User: The target is a truncated long-chain-fatty-acid--CoA ligase from Carboxydothermus.

Target sequence: MTPREIEDVFYEYAEVLDVAVVGINEPLATENAVAFVVLKDKAYVEKLLEFCRTKLPPRYIPKKIIPVDFIPKTKTGKVLFGELKEKAI

Starting nanobody, numbered sequentially: QVQLQESGGGLVQPGGSLRLSCAASGSGGTFLMSGWYRQTPGNQRELVATIKANGATVYADSLKGRFTISRENAENTVYLQMNSLKPEDTAIYYCKYLLREPDGERNHYWGQGTQVTVSS

Modelled complex:
């Protein structure tokens, strides 16, 4: 299961406005993933985690779900994964 | 090359209604999410409403049920029905699309904005 497939599951949750999943410190990044999410209301982080438990195998549930105000992107709209990986540490 | 065509803005009296539309063209990508944001001078864009491919919707709390987002899948068009409009709803309204492109990348697309002015 890839980080992009995990992101698609996050997008099924109504309160998710944007998401980026990054792997850290592992060759198989999806098993040690960190999710950065833009939520309509940051109070929904715990409910989002509960939603993930119903949709993802336990080993693919991100280790952290980090609520942020925005996901950094290039001028053309591509996610700046390098910046996010630094914040995941 | 996705292009967004926004329409339906304009001048309306307080208590009136408008229906905004945003049509996407030129996309080979798969629809993931769309929505509307608004911006006043000197402020950041703020959420108005979103709609997901599965039909799930979210609204900003300040709208108090006055706005309804909907999607016409066959025409790749998203609508915002705005009722009981107030002067504080005056803003530039931007539509946004999130698509999964054929290469697997997710791209965010913004419209150019449409002015909504609520004034007597």
């Amino acid at each position: 299961m890839t980080p992009r497939e995990i992101e698609d599951v996050f997008y099924e949750y109504a309160e998710v406005l944007d998401v980026a999943v990054v792997g850290i410190n592992e060759p198989l990044a999806t098993e040690n993933a960190v999710a950065f999410v833009v939520l309509k209301d940051k109070a929904y982080v715990e409910k989002l985690l509960e939603f993930c438990r119903t949709k993802l195998p336990p080993r693919y549930i991100p280790k952290k779900i980090i609520p942020v105000d925005f996901i950094p992107k290039t001028k053309t709209g591509k996610v700046l994964f390098g910046e996010l990986k630094e914040k995941a540490i | 090359q996705v292009q967004l065509q926004e329409s339906g803005g304009g001048l309306v009296q307080p208590g009136g209604s408008l229906r905004l539309s945003c049509a996407a063209s030129g996309s080979g990508g798969t629809f993931l999410m769309s929505g509307w944001y608004r911006q006043t001078p000197g402020n950041q864009r703020e959420l108005v409403a979103t709609i997901k491919a599965n039909g799930a919707t979210v609204y900003a709390d300040s709208l108090k049920g006055r706005f309804t987002i909907s999607r016409e899948n066959a025409e790749n068009t998203v609508y915002l029905q705005m009722n009981s409009l107030k002067p504080e709803d005056t803003a530039i309204y931007y539509c946004k699309y999130l698509l999964r492109e054929p290469d697997g990348e997710r791209n965010h697309y913004w419209g150019q904005g449409t002015q909504v002015t609520v004034s007597s």

Reply: All structures and outcomes here are computed predictions, and none is confirmed by experiment.

User: The binder's L98, in CDR3, rests against target Y11. What does L98N do?

Reply: The prediction is essentially unchanged, so the starting design remains the template. N98 hydrogen-bonds to Y11, apparently a fair trade for the nonpolar contact.

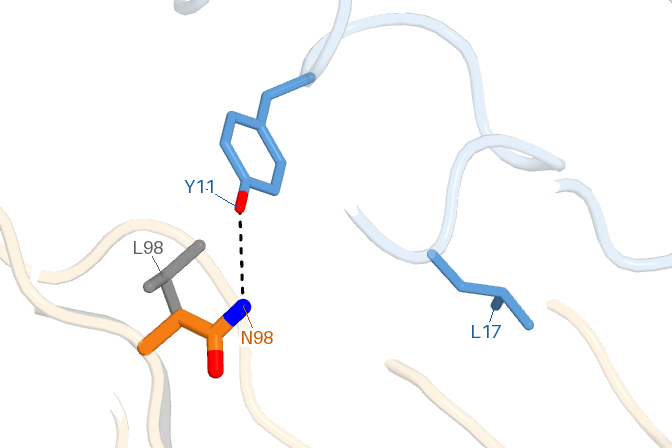
L98N beside target Y11 and L17, with the old side chain gray, the new one orange and target residues blue. In every panel, a dashed line is a polar contact in that particular model; some don't hold up in repeat predictions, and the text doesn't count them.

User: What about Y59F in CDR2, where the tyrosine only grazes target K40?

Reply: It comes out level with the template. F59 hydrogen-bonds to K40 through its backbone, which needs no particular side chain.

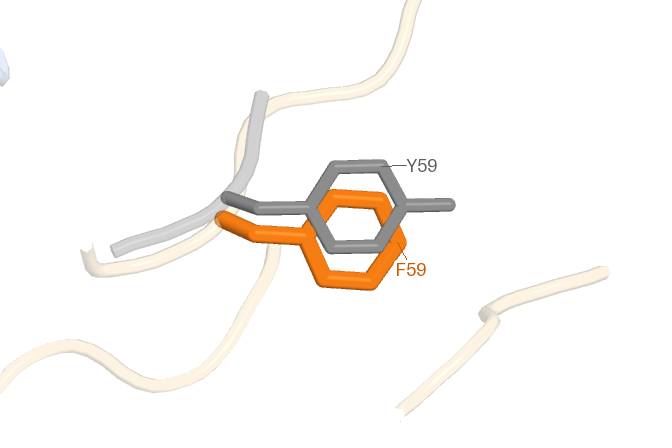
Y59F, with no target residue near enough to draw.

User: CDR3's N107 brushes target K78. How does N107G fare?

Reply: About the same. Glycine makes no lasting contact, and although binder R100 and R106 gain salt bridges to target E7 and D18 respectively, there is no net benefit.

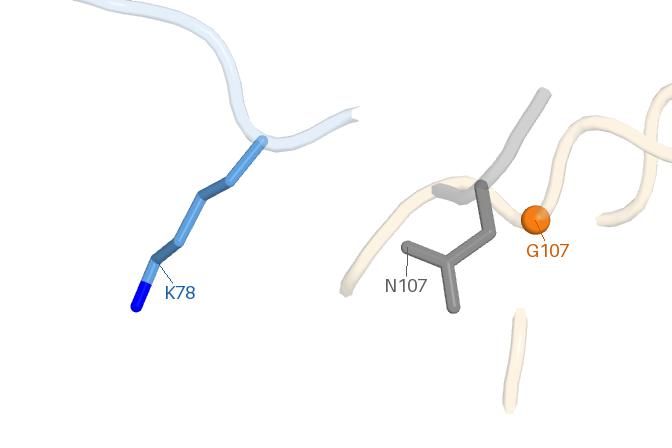
N107G near target K78.

User: CDR3's R106 salt-bridges to target E7, lies against Y11, hydrogen-bonds to the V19 backbone and sits near R4. What happens with R106A?

Reply: It comes out far ahead in the prediction and becomes the template. A106 has no stable contact, but binder L32 now settles onto target D8 and Y11. Removing a bulky side chain and its repulsion with R4 may let the loops seat better, though binder R100 now approaches that same positive charge.

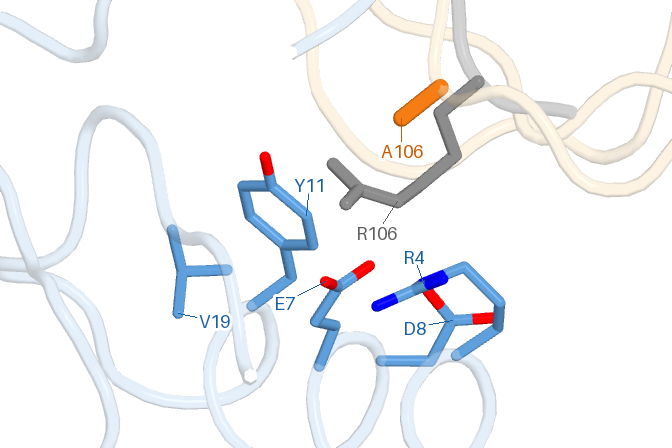
R106A with target R4, E7, D8, Y11 and V19.

User: CDR2's K52 hydrogen-bonds to the backbone of target Y11, Y13 and V16, and leans on Y11 and A14. And K52R?

Reply: This mutant is expected to be a weaker binder. Arginine bonds to the backbone of Y11, A14 and V16 instead, and binder M33 loses contact with Y11. Its broader tip probably fits this backbone cradle less well.

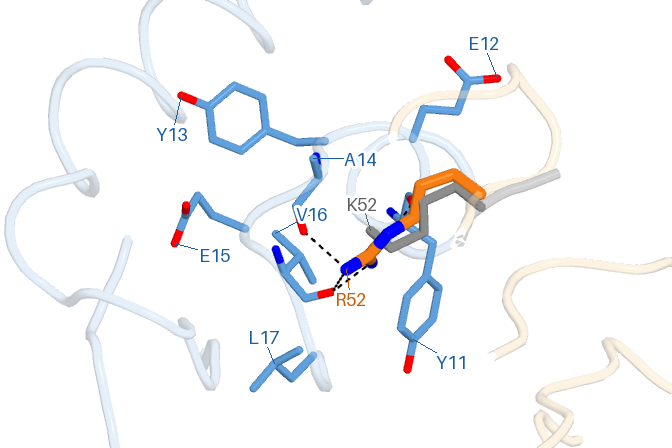
K52R beside target residues Y11 through L17.

User: Binder L98 still lies against target Y11. What does L98P give?

Reply: It falls far behind in the prediction. P98 keeps the contact, and binder H108 even gains hydrogen bonds to target Y11 and D18, so the contacts don't explain the drop. Since asparagine is tolerated, proline's backbone constraint may be distorting CDR3.

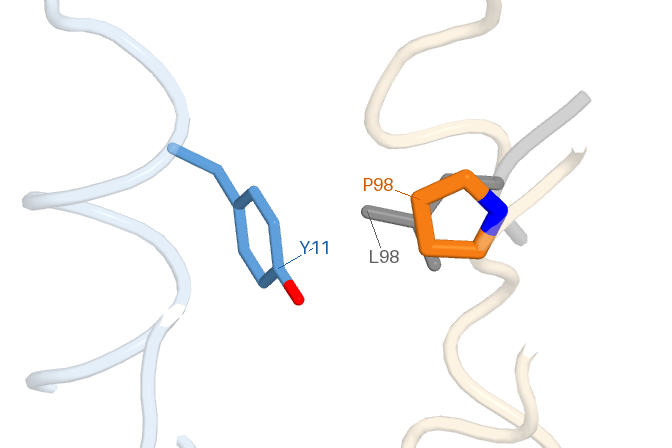
L98P with target Y11.

User: CDR3's D103 has no persistent target contact. Does D103E matter?

Reply: The prediction hardly moves. The longer acid finds no steady partner either.

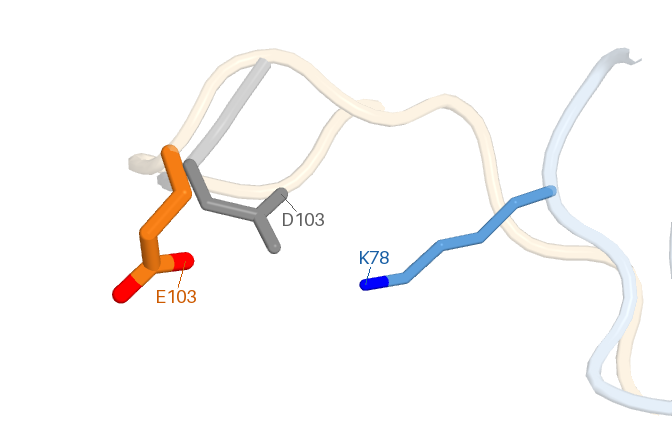
D103E near target K78.

User: How about V58A, in CDR2, where valine touches target A14 and K40?

Reply: It ties with the template. Alanine keeps A14 and loses K40, suggesting that the extra bulk is dispensable.

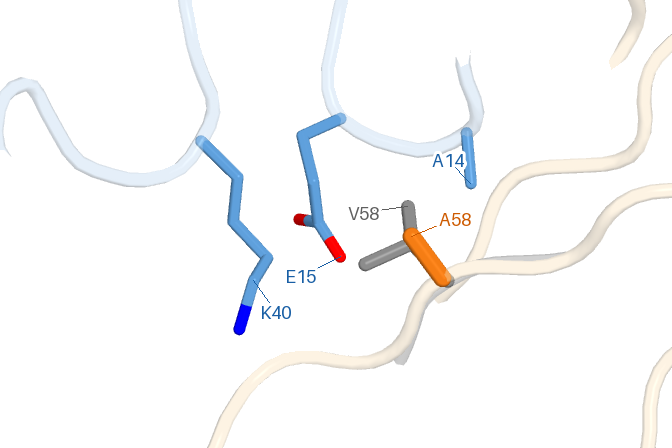
V58A with target A14, E15 and K40.

User: In the template, N107 has no regular contact with the target. What does N107L do?

Reply: The mutant is expected to be a stronger binder, and it becomes the template, carrying R106A+N107L. Leucine nestles against target G77. Glycine leaves its backbone exposed, so a nonpolar side chain can plausibly cover a surface that neither asparagine nor the earlier G107 engages.

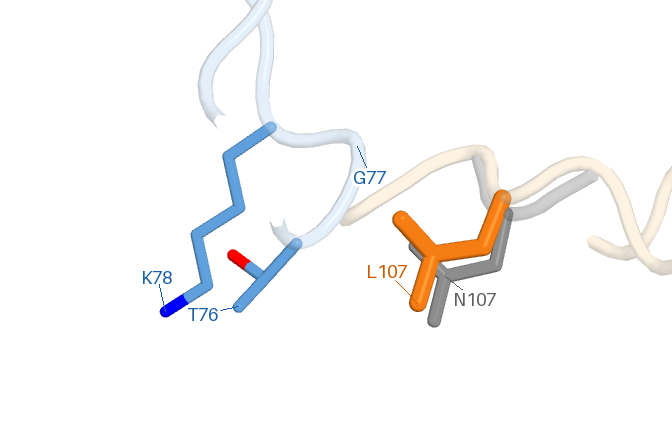
N107L with target T76, G77 and K78.

User: What about K52A, at the binder lysine that bonds to the backbone of target Y11, Y13 and V16?

Reply: There is no real change in the prediction. Those bonds vanish, but A52 touches target E12, and binder T50 gains a hydrogen bond to the A14 backbone. That may compensate, and lysine appears not to be essential.

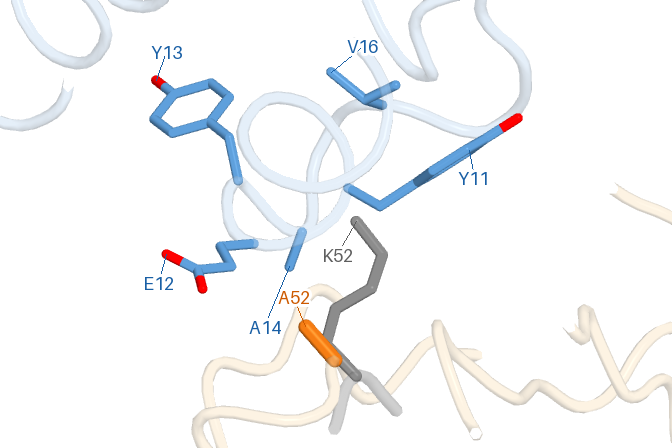
K52A with target Y11, E12, Y13, A14 and V16.

User: And K52L, replacing the same backbone-binding lysine?

Reply: This one comes out behind in the prediction. Leucine presses against target E12, Y13 and A14, while binder L32 loses target D8. It likely covers polar backbone without bonding to it, whereas alanine leaves room for a neighbor to do so.

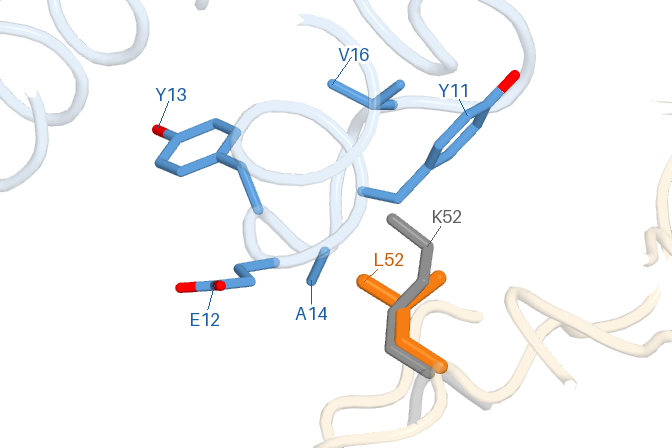
K52L with target Y11, E12, Y13, A14 and V16.

User: Binder Y59 still just skims target K40. How does Y59T compare?

Reply: It is on a par with the template. Threonine's contact is equally faint, so the ring seems unnecessary.

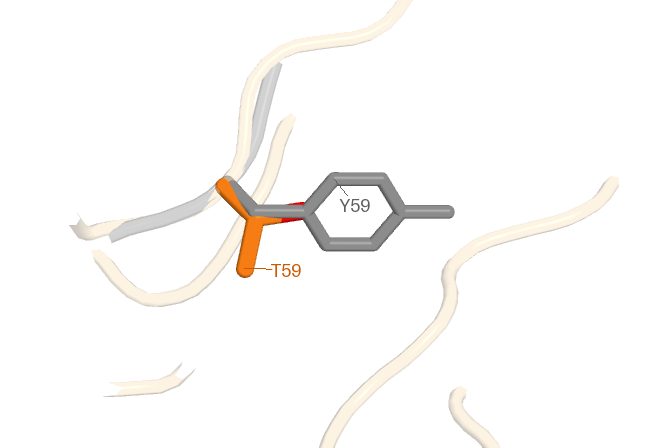
Y59T, with no target residue within drawing range.

User: CDR3's R100 salt-bridges to target E7 and D8, and lies along R4, bonding to its backbone despite their like charges. What happens with R100Q?

Reply: It is expected to be a much weaker binder. The prediction no longer places the nanobody with confidence, so no new contacts can be described. Neutral glutamine cannot form salt bridges, which suggests that this charge pairing anchors the complex.

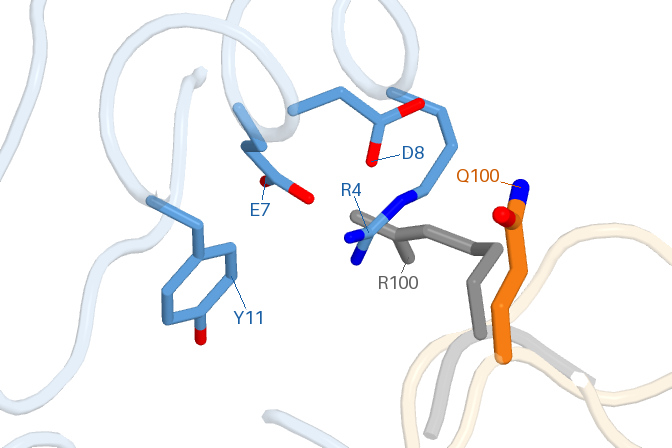
R100Q with target R4, E7, D8 and Y11.

User: CDR1's L32 sits on target D8 and Y11. What does L32P do?

Reply: The prediction puts it far behind. Proline scarcely reaches either residue. Binder R100 also loses its bond to target R4, L107 leaves G77, and H108 loses its bond to K73. A shorter, more rigid residue here seems to unsettle CDR3 as well.

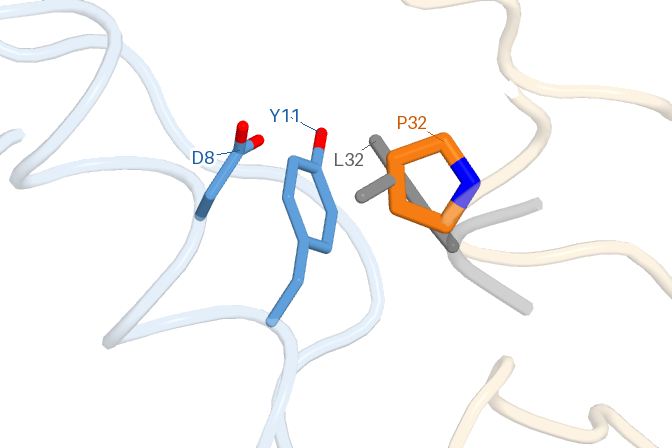
L32P with target D8 and Y11.

User: Binder A106 is only in glancing contact with target G77. And A106P?

Reply: Much weaker binding is expected. P106 grazes target R4 and E7, binder L107 comes off G77, and binder H108 still touches K73 but without its hydrogen bond. Proline probably bends the loop away from the shape that alanine allows.

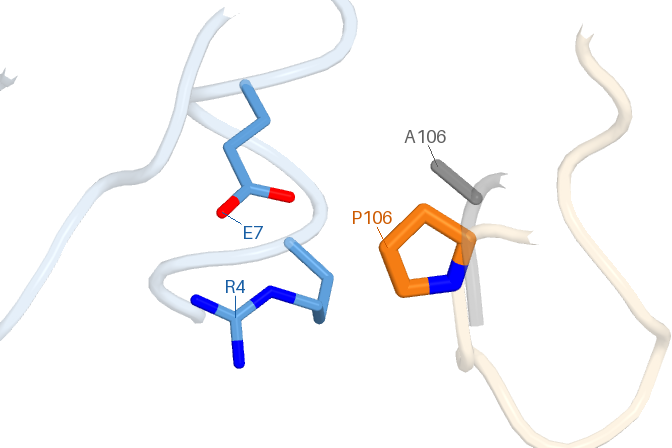
A106P with target R4 and E7.

User: What about Y59W, at the binder tyrosine that grazes target K40?

Reply: It comes out even, and the template stays. Like phenylalanine, tryptophan bonds to K40 through its backbone, so side-chain size seems to matter little here.

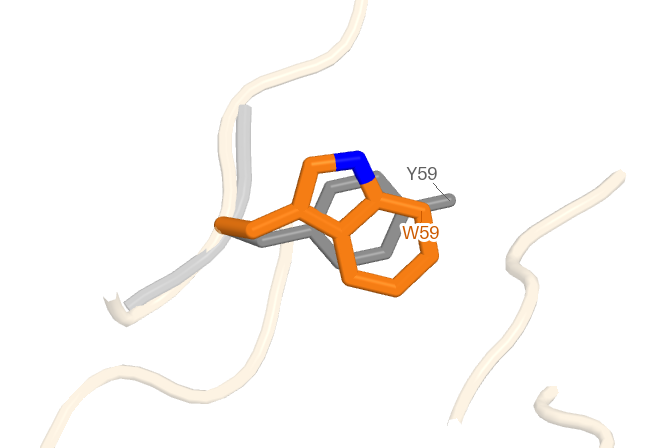
Y59W, with no target residue close enough to show.

User: Which design is best overall?

Reply: R106A+N107L, which has a confidently modelled interface and comes out far ahead of the start in the prediction.

Final sequence: QVQLQESGGGLVQPGGSLRLSCAASGSGGTFLMSGWYRQTPGNQRELVATIKANGATVYADSLKGRFTISRENAENTVYLQMNSLKPEDTAIYYCKYLLREPDGEALHYWGQGTQVTVSS

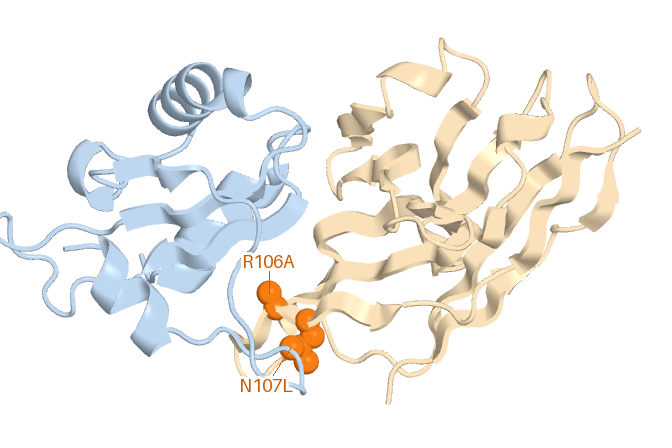
The final complex, with the target pale blue, the binder pale orange and the mutated side chains as orange spheres.

User: What does this target want from a binder?

Reply: The predictions favor engaging the target helix through E7, D8 and Y11, with arginine at binder position 100 for the acids and leucine at 32 against D8 and Y11. At 98, leucine or asparagine serves Y11 equally well. They also favor a small, uncharged alanine at 106, followed by leucine at 107 to cover target G77.

At binder position 52, facing target backbone, lysine or alanine is preferred over arginine or leucine. Positions 58, 59 and 103 tolerate the substitutions tried. Binder M33 and L47 on target L17, D61 paired with K40, and H108 bonded to D18 and K73 add to the modelled interface, but their importance is untested.

The predictions argue against neutralizing binder R100, keeping arginine at 106 despite its many contacts, or placing proline at 32, 98 or 106.